The target is prefoldin subunit 1 from Agaricomycetes.

Target sequence: MASLSDDTLRKQTSIQSQKAHSVSLQQIAVKERERRILQLTIDEISSIKEDVNMYKGVGKMFMMVPRKEMEQDLRNQEKDLTEDINNLTKKSKYLEKQFNEAQAQLRDIFHHAPKQ

Starting minibinder sequence: MKSIKELKKELEELLKEAEEKGKASEETKNIIYLVIMFADKLLEIEDSIPEENKEEVIEYLEYAIDMVRDILNQ

Co-folded model of the target and the binder:
Amino acid sequence: MASLSDDTLRKQTSIQSQKAHSVSLQQIAVKERERRILQLTIDEISSIKEDVNMYKGVGKMFMMVPRKEMEQDLRNQEKDLTEDINNLTKKSKYLEKQFNEAQAQLRDIFHHAPKQ
Amino acid sequence: MKSIKELKKELEELLKEAEEKGKASEETKNIIYLVIMFADKLLEIEDSIPEENKEEVIEYLEYAIDMVRDILNQ
């Protein structure tokens, strides 16, 4: 059992954790913009006083539905995106803690390094 | 000021870009298509849109385009 291979594995774990954290932040940013589009779309539908039929996505198909049904569907999608963002945020915080713990362990290895 | 028709065309080009480059999830592409379909409906009823709402509609479409571009550039 070589302590040198343990340091190498710990360094690789820190690199992969940092990559996973970066990917998680990108996912959050995408979902936040998608939620903002939905919020703005709901606001625009609400501002139009005519009773308009709207499109609802079903897989690769779109169906025309009454305005009220579309508004409810969009509000449900916004709620789902909010939950996704919350879950990804928790994952991001966990990955940040994992990275910080790996960094702290590496600092302990360098504890004997001369100071400036 | 850009028209609803011009902004819809920009969205269609962004959807094509997303499909060709594979940079976007199916969820993202469905949201772009949703905005395009809503723009189609707005064009259909354009004469019925109150004047005070037309500027808000244009602003909404410009904002949606900006956010789509941000998604595709990540």

None of these binders has been made or tested, and all structures and binding effects are predictions.

## Variant 1: positions 31 and 57

The binder receives p.Ile31Met in helix 2 and p.Val57Leu in helix 3, and computed binding goes down. Both edits lengthen a hydrophobic side chain, but neither design has a reliable placement on the target, so contacts cannot explain the loss. The starting design remains the parent, the best so far and the basis for the next edit.

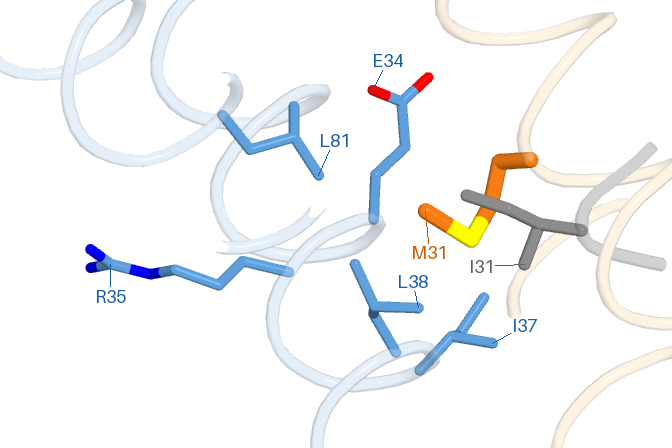
The p.Ile31Met edit, with the old side chain gray, the new one orange, and target Glu34, Arg35, Ile37, Leu38 and Leu81 blue. The close-ups each come from a single predicted structure, whose polar contacts are dashed; some don't hold up in repeat predictions, and the text doesn't count them.

## Variant 2: position 48

With p.Ser48Ala in helix 2, computed binding is essentially unchanged. The serine hydroxyl seems to matter little in this background, where the binder's placement is still uncertain. The edit is not kept.

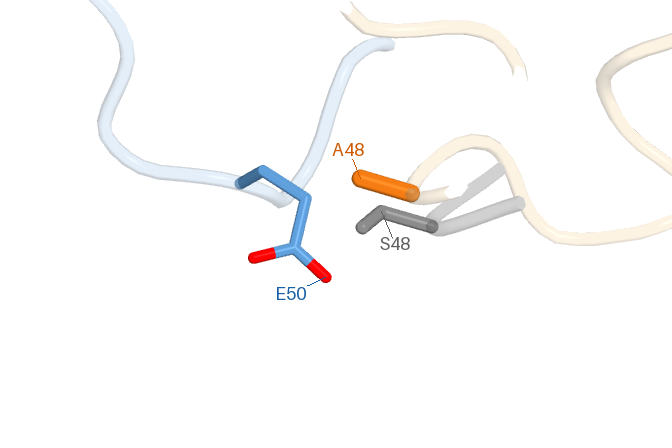
The p.Ser48Ala edit with target Glu50.

## Variant 3: position 60

The helix 3 edit p.Tyr60Asn sends computed binding down. A large aromatic ring gives way to a short amide that is poorly suited to helices. Lost packing surface or a weaker helix could be responsible, though there are no dependable contacts to check.

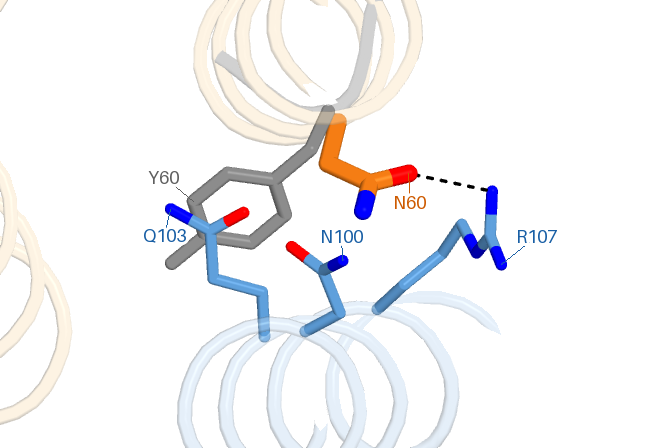
The p.Tyr60Asn edit with target Asn100, Gln103 and Arg107, the parent overlaid on the variant's pose.

## Variant 4: positions 30 and 74

When p.Asn30Leu in helix 2 is paired with p.Gln74Arg at the C-terminus, computed binding goes down. One edit adds hydrophobic surface and the other a positive charge. The complex stays poorly defined, and their effects cannot be separated.

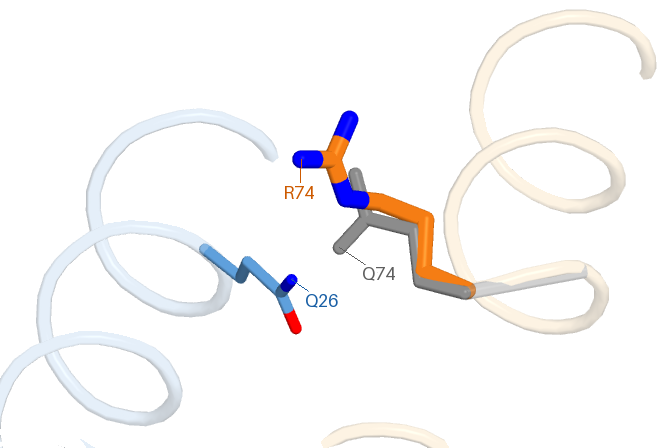
The p.Gln74Arg edit with target Gln26, the parent overlaid on the variant's pose.

## Variant 5: positions 34 and 71

Combining p.Leu34Ile in helix 2 with p.Ile71Leu in helix 3 lowers computed binding. Both preserve size and hydrophobicity while moving a branch point. Shape may therefore matter at one or both sites, but neither model is firm enough to show how.

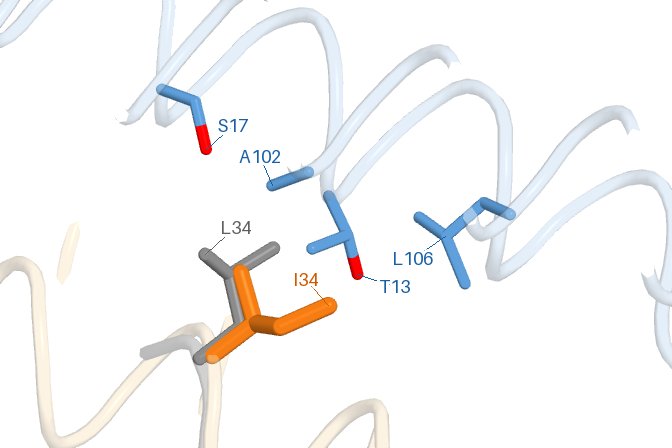
The p.Leu34Ile edit with target Thr13, Ser17, Ala102 and Leu106, the parent overlaid on the variant's pose.

## Variant 6: position 31

On its own, p.Ile31His takes computed binding down. Histidine puts a polar ring in place of an aliphatic group on helix 2, so this site may prefer a hydrophobic residue. No trustworthy contacts are available to confirm that.

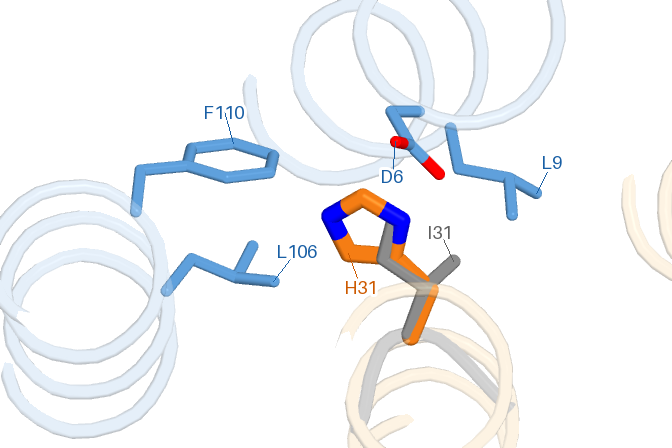
The p.Ile31His edit with target Asp6, Leu9, Leu106 and Phe110, the parent overlaid on the variant's pose.

## Variant 7: positions 67 and 70

Helix 3 takes p.Met67Gln and p.Asp70Gln together, and computed binding drops. Neutral amides replace a hydrophobic side chain and a negative charge. Either loss could matter, and the uncertain docking leaves the cause open.

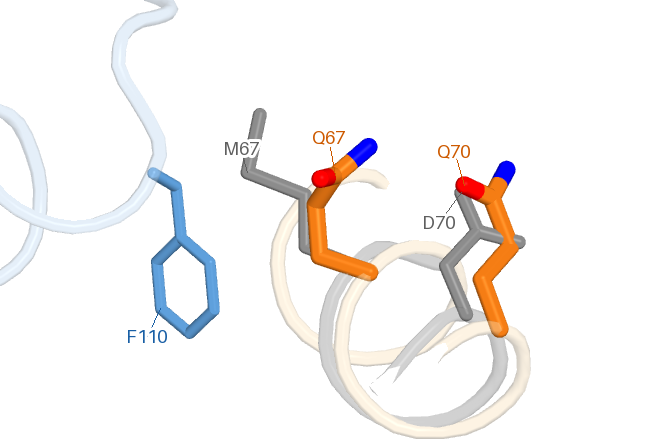
The p.Met67Gln and p.Asp70Gln edits with target Phe110, the parent overlaid on the variant's pose.

## Variant 8: position 45

After p.Ile45Phe in helix 2, computed binding goes down. The site stays hydrophobic, which suggests that the ring's bulk or shape is the problem, although no credible interface shows it. The starting design is still the parent.

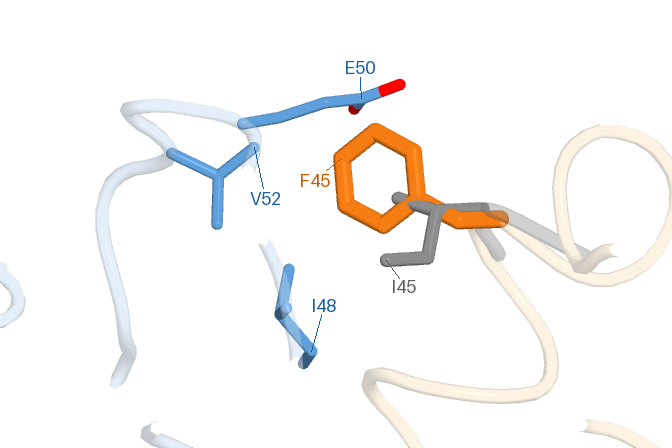
The p.Ile45Phe edit with target Ile48, Glu50 and Val52.

## Variant 9: positions 41 and 42

With the neighboring helix 2 edits p.Lys41Arg and p.Leu42Ile, computed binding goes up sharply. The binder now has a well-defined placement. Its Arg41 hydrogen-bonds to the backbone of target Asn53 and lies against the target strand residues Met54, Tyr55 and Met64, while its Ile42 meets target Ile48.

Arginine keeps lysine's charge but ends in a flat group with several hydrogen-bond donors, which plausibly suits an exposed backbone beside aromatic and methionine side chains. Isoleucine may improve the adjacent hydrophobic fit. Neither edit is tried alone, so the gain belongs to the pair, and both enter the new parent.

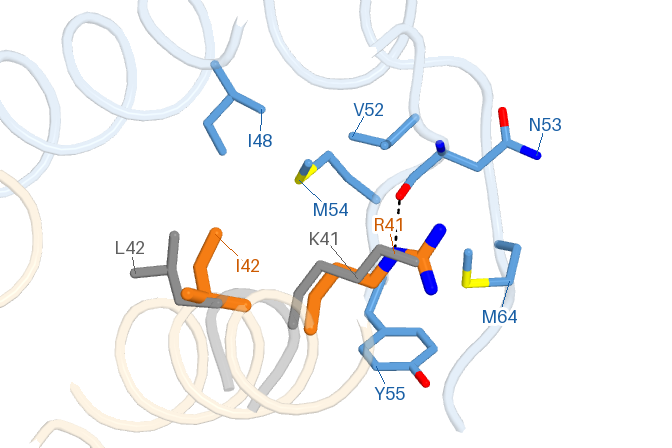
The p.Lys41Arg and p.Leu42Ile edits with target Ile48, Val52, Asn53, Met54, Tyr55 and Met64.

## Variant 10: positions 38 and 48

Adding p.Phe38Leu and p.Ser48Val to helix 2 drives computed binding far down. In the parent, Phe38 rests against target Glu44, Ile45, Ile48 and Met54, while Ser48 only grazes target Glu50. The variant moves to another site, with Leu38 on target Ala102, Gln105 and Leu106, and Val48 on target Val23 and Leu95.

Binder Met37 leaves target Gly57 and Phe62, and binder Arg41 loses its backbone hydrogen bond. Removing the ring may loosen an anchor, though this pair cannot establish that. Both edits are dropped.

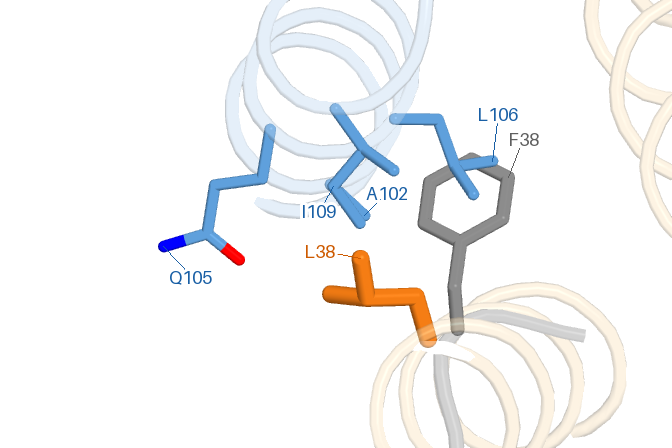
The p.Phe38Leu edit with target Ala102, Gln105, Leu106 and Ile109, the parent overlaid on the variant's pose.

## Variant 11: position 27

Near the start of helix 2, p.Glu27Lys brings computed binding up. The old glutamate makes only marginal contact with target Glu34, which shares its charge. Lysine lies along target Glu34 and Leu81 and hydrogen-bonds to target Gln77, so the gain probably reflects a better charge match and longer reach.

Elsewhere, binder Gln74 gains contact with target Val30, while binder Tyr33 and Arg41 ease away from target Phe62 and Met54, respectively. This variant becomes the parent.

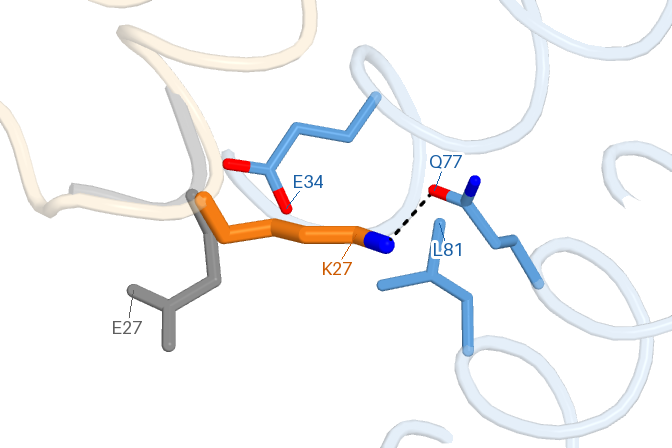
The p.Glu27Lys edit with target Glu34, Gln77 and Leu81.

## Variant 12: positions 34 and 60

The edits are p.Leu34Met in helix 2 and p.Tyr60Gln in helix 3, and computed binding falls steeply. The parent's Leu34 touches target Leu74. Its Tyr60 covers target Leu40, Thr41 and Glu44 and hydrogen-bonds to that threonine. The variant cannot be placed reliably and is set aside. Glutamine is unlikely to replace the ring's broad packing, but the methionine may also contribute.

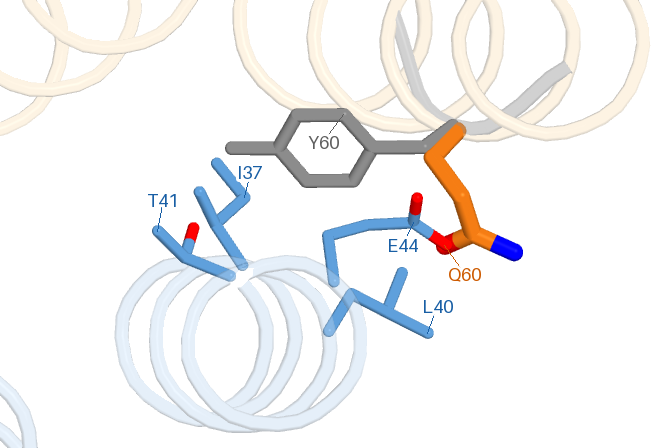
The p.Tyr60Gln edit with target Ile37, Leu40, Thr41 and Glu44, overlaid on the parent's pose.

## Variant 13: position 33

The helix 2 edit p.Tyr33Thr leaves computed binding about level. Tyrosine only brushes target Lys60 and Phe62, whereas threonine sits against that phenylalanine. A large ring appears unnecessary here, but the closer contact brings no clear benefit, and the parent keeps Tyr33.

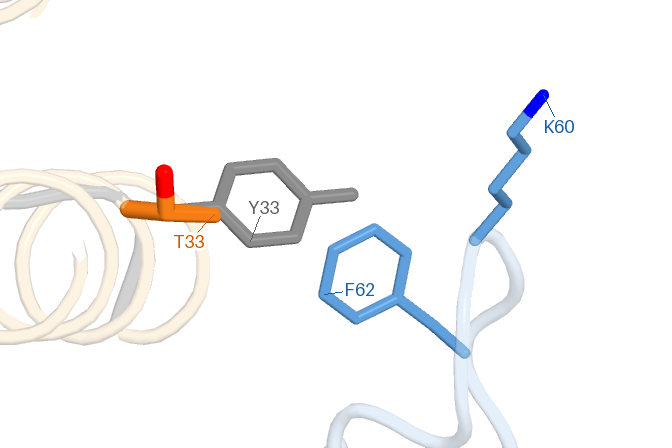
The p.Tyr33Thr edit with target Lys60 and Phe62.

## Variant 14: positions 38 and 57

When p.Phe38Leu accompanies p.Val57Ile in helix 3, computed binding goes down by a wide margin. Binder position 57 skims target Glu44 with either side chain. The current parent's Phe38 presses against target Glu44 and Ile45, and leucine retains only the latter.

Binder Arg41 also loses its hydrogen bond to target Asn53 and its contact with target Met64, and binder Glu44 loses its hydrogen bond to target Tyr55. The contacts suggest position 38 as the likelier cause, and neither edit is kept.

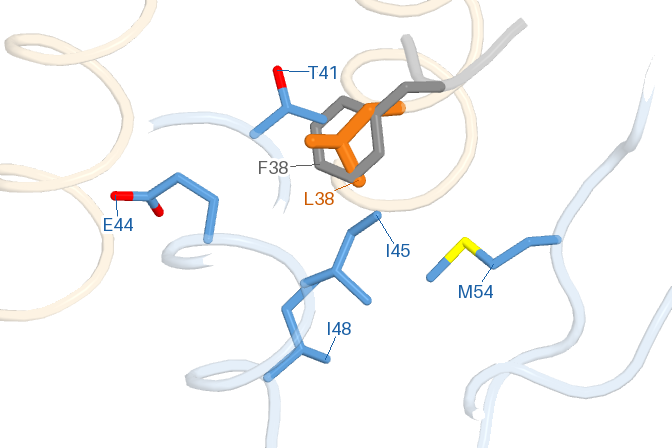
The p.Phe38Leu edit with target Thr41, Glu44, Ile45, Ile48 and Met54.

## Variant 15: position 50

In the loop between helices 2 and 3, p.Pro50Ile sends computed binding sharply down. The proline has only a glancing contact with target Glu50, too little to explain why the variant loses its defined placement. Its rigidity may instead help set the turn between the helices, and it is retained.

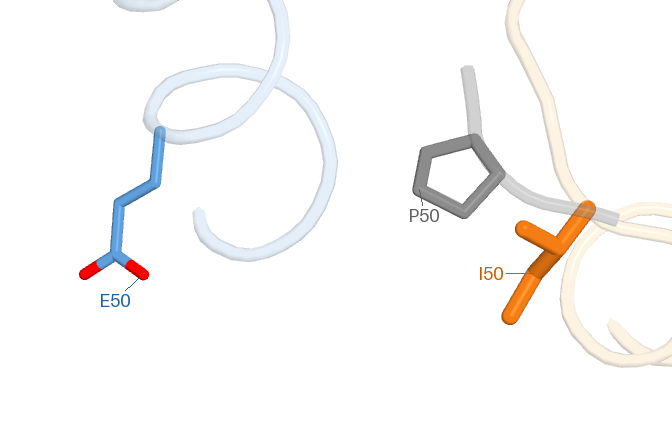
The p.Pro50Ile edit with target Glu50.

## Variant 16: position 38

With p.Phe38Leu alone, computed binding goes far down. Leucine contacts target Ile45 and Met54 but gives up target Glu44, and the binder shifts. Binder Arg41 leaves target Met64, and binder Glu44 loses both its packing and its hydrogen bond with target Tyr55.

This edit is thus sufficient for a large loss, consistent with both earlier pairs containing it. The ring probably seats helix 2 so that residues farther along can reach the target's strands. The parent keeps Phe38.

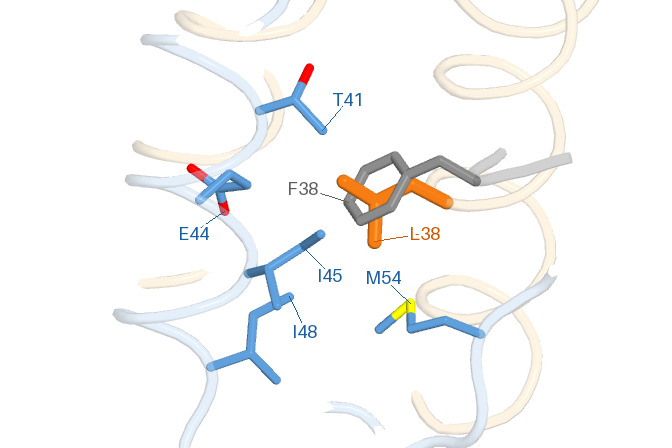
The p.Phe38Leu edit with target Thr41, Glu44, Ile45, Ile48 and Met54.

## Variant 17: positions 31 and 60

Together, p.Ile31Tyr and p.Tyr60Arg lower computed binding greatly. The parent's Ile31 nestles among target Glu34, Ile37 and Leu38, and its Tyr60 lies farther along the same target helix, around Thr41. The variant has no dependable placement and is dropped. Tyrosine may crowd the first site, and arginine may be a poor substitute for the ring at the second, but the effects are not isolated.

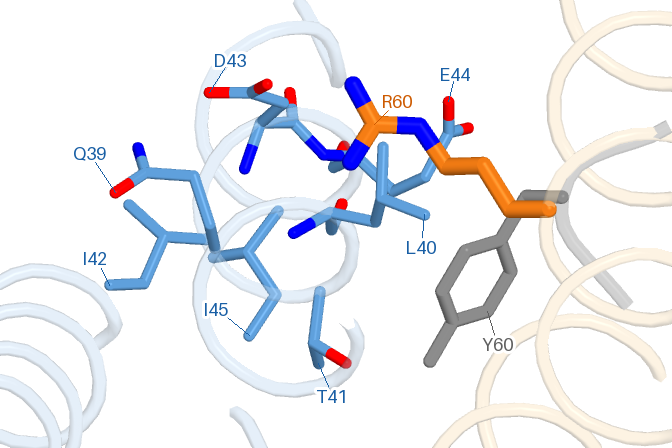
The p.Tyr60Arg edit with target residues Gln39 through Ile45, overlaid on the parent's pose.

## Variant 18: positions 28 and 48

Helix 2 receives p.Thr28Ile and p.Ser48Leu, and computed binding goes down steeply. The parent's Thr28 hydrogen-bonds to target Glu34 through both backbone and side chain, whereas its Ser48 scarcely reaches target Glu50. The variant's docking is uncertain. Losing the threonine hydroxyl is a plausible cause, though the leucine could also be costly. Neither edit carries forward.

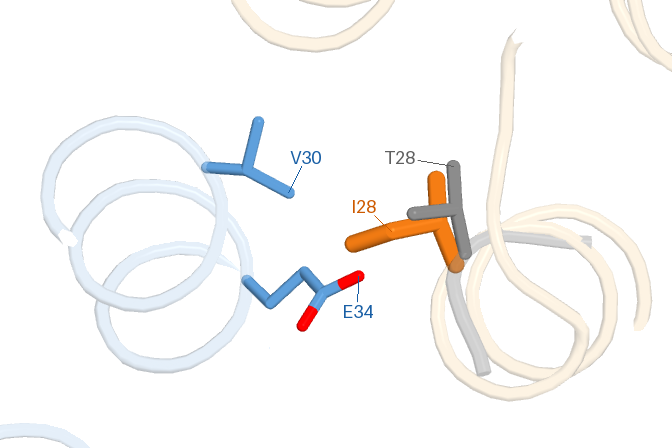
The p.Thr28Ile edit with target Val30 and Glu34, overlaid on the parent's pose.

## Variant 19: position 64

Following p.Ala64Leu in helix 3, computed binding drops heavily. Alanine lightly touches target Ile37, and with leucine the binder no longer has a clear placement. The larger side chain may crowd the target or the binder's own helices, so a light contact need not mean spare room. The edit is not kept.

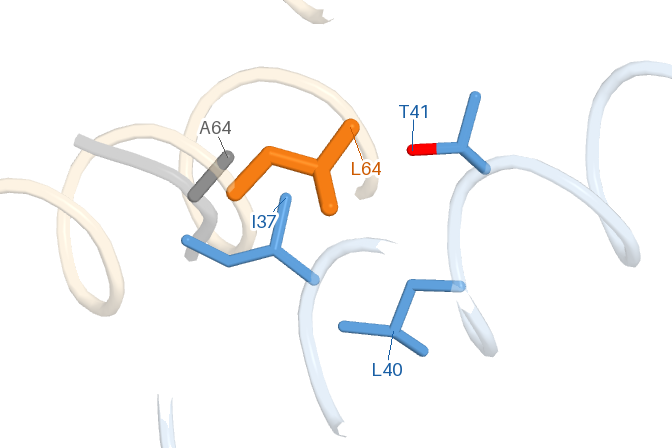
The p.Ala64Leu edit with target Ile37, Leu40 and Thr41, overlaid on the parent's pose.

## What the predictions favor

The best design is variant 11, carrying p.Glu27Lys, p.Lys41Arg and p.Leu42Ile. Its computed binding is far above the starting design's, and its interface is confidently predicted.

Final sequence: MKSIKELKKELEELLKEAEEKGKASEKTKNIIYLVIMFADRILEIEDSIPEENKEEVIEYLEYAIDMVRDILNQ

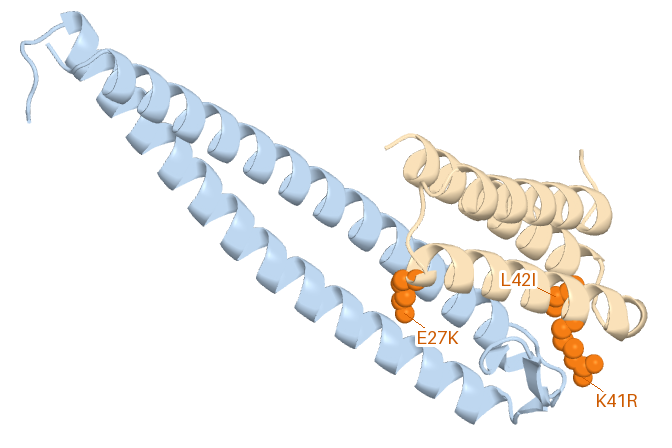
The final complex, with the target pale blue, the binder pale orange and side chains that differ from the start as orange spheres.

Against the target's helices, the predictions favor aromatic rings at binder positions 38 and 60 and an aliphatic side chain at 31. The case for Phe38 is clearest, since Ile31 and Tyr60 are edited alone only before the placement is defined. Near target Glu34, they favor lysine over glutamate at binder position 27, and probably a hydrogen-bond donor such as threonine at 28. Toward the target's strands, they favor binder Arg41 and Ile42 together, combining a backbone hydrogen bond with hydrophobic packing.

Other modelled contacts have no isolated test. Binder Leu34 meets target Leu74, and binder Met37, Glu44 and Ile45 line the strand region. Binder Tyr63, Met67 and Ile71 follow the target helix from Leu40 to Val30, and binder Asp70 forms a salt bridge with target Arg33. Binder Glu56 sits near the like-charged target Glu44, a possible repulsion that remains unexplored.

Binder position 33 tolerates threonine. The predictions argue against leucine at 38, polar replacements at 31 or 60, added bulk at 45 or 64, and exchanging the loop's Pro50 for isoleucine.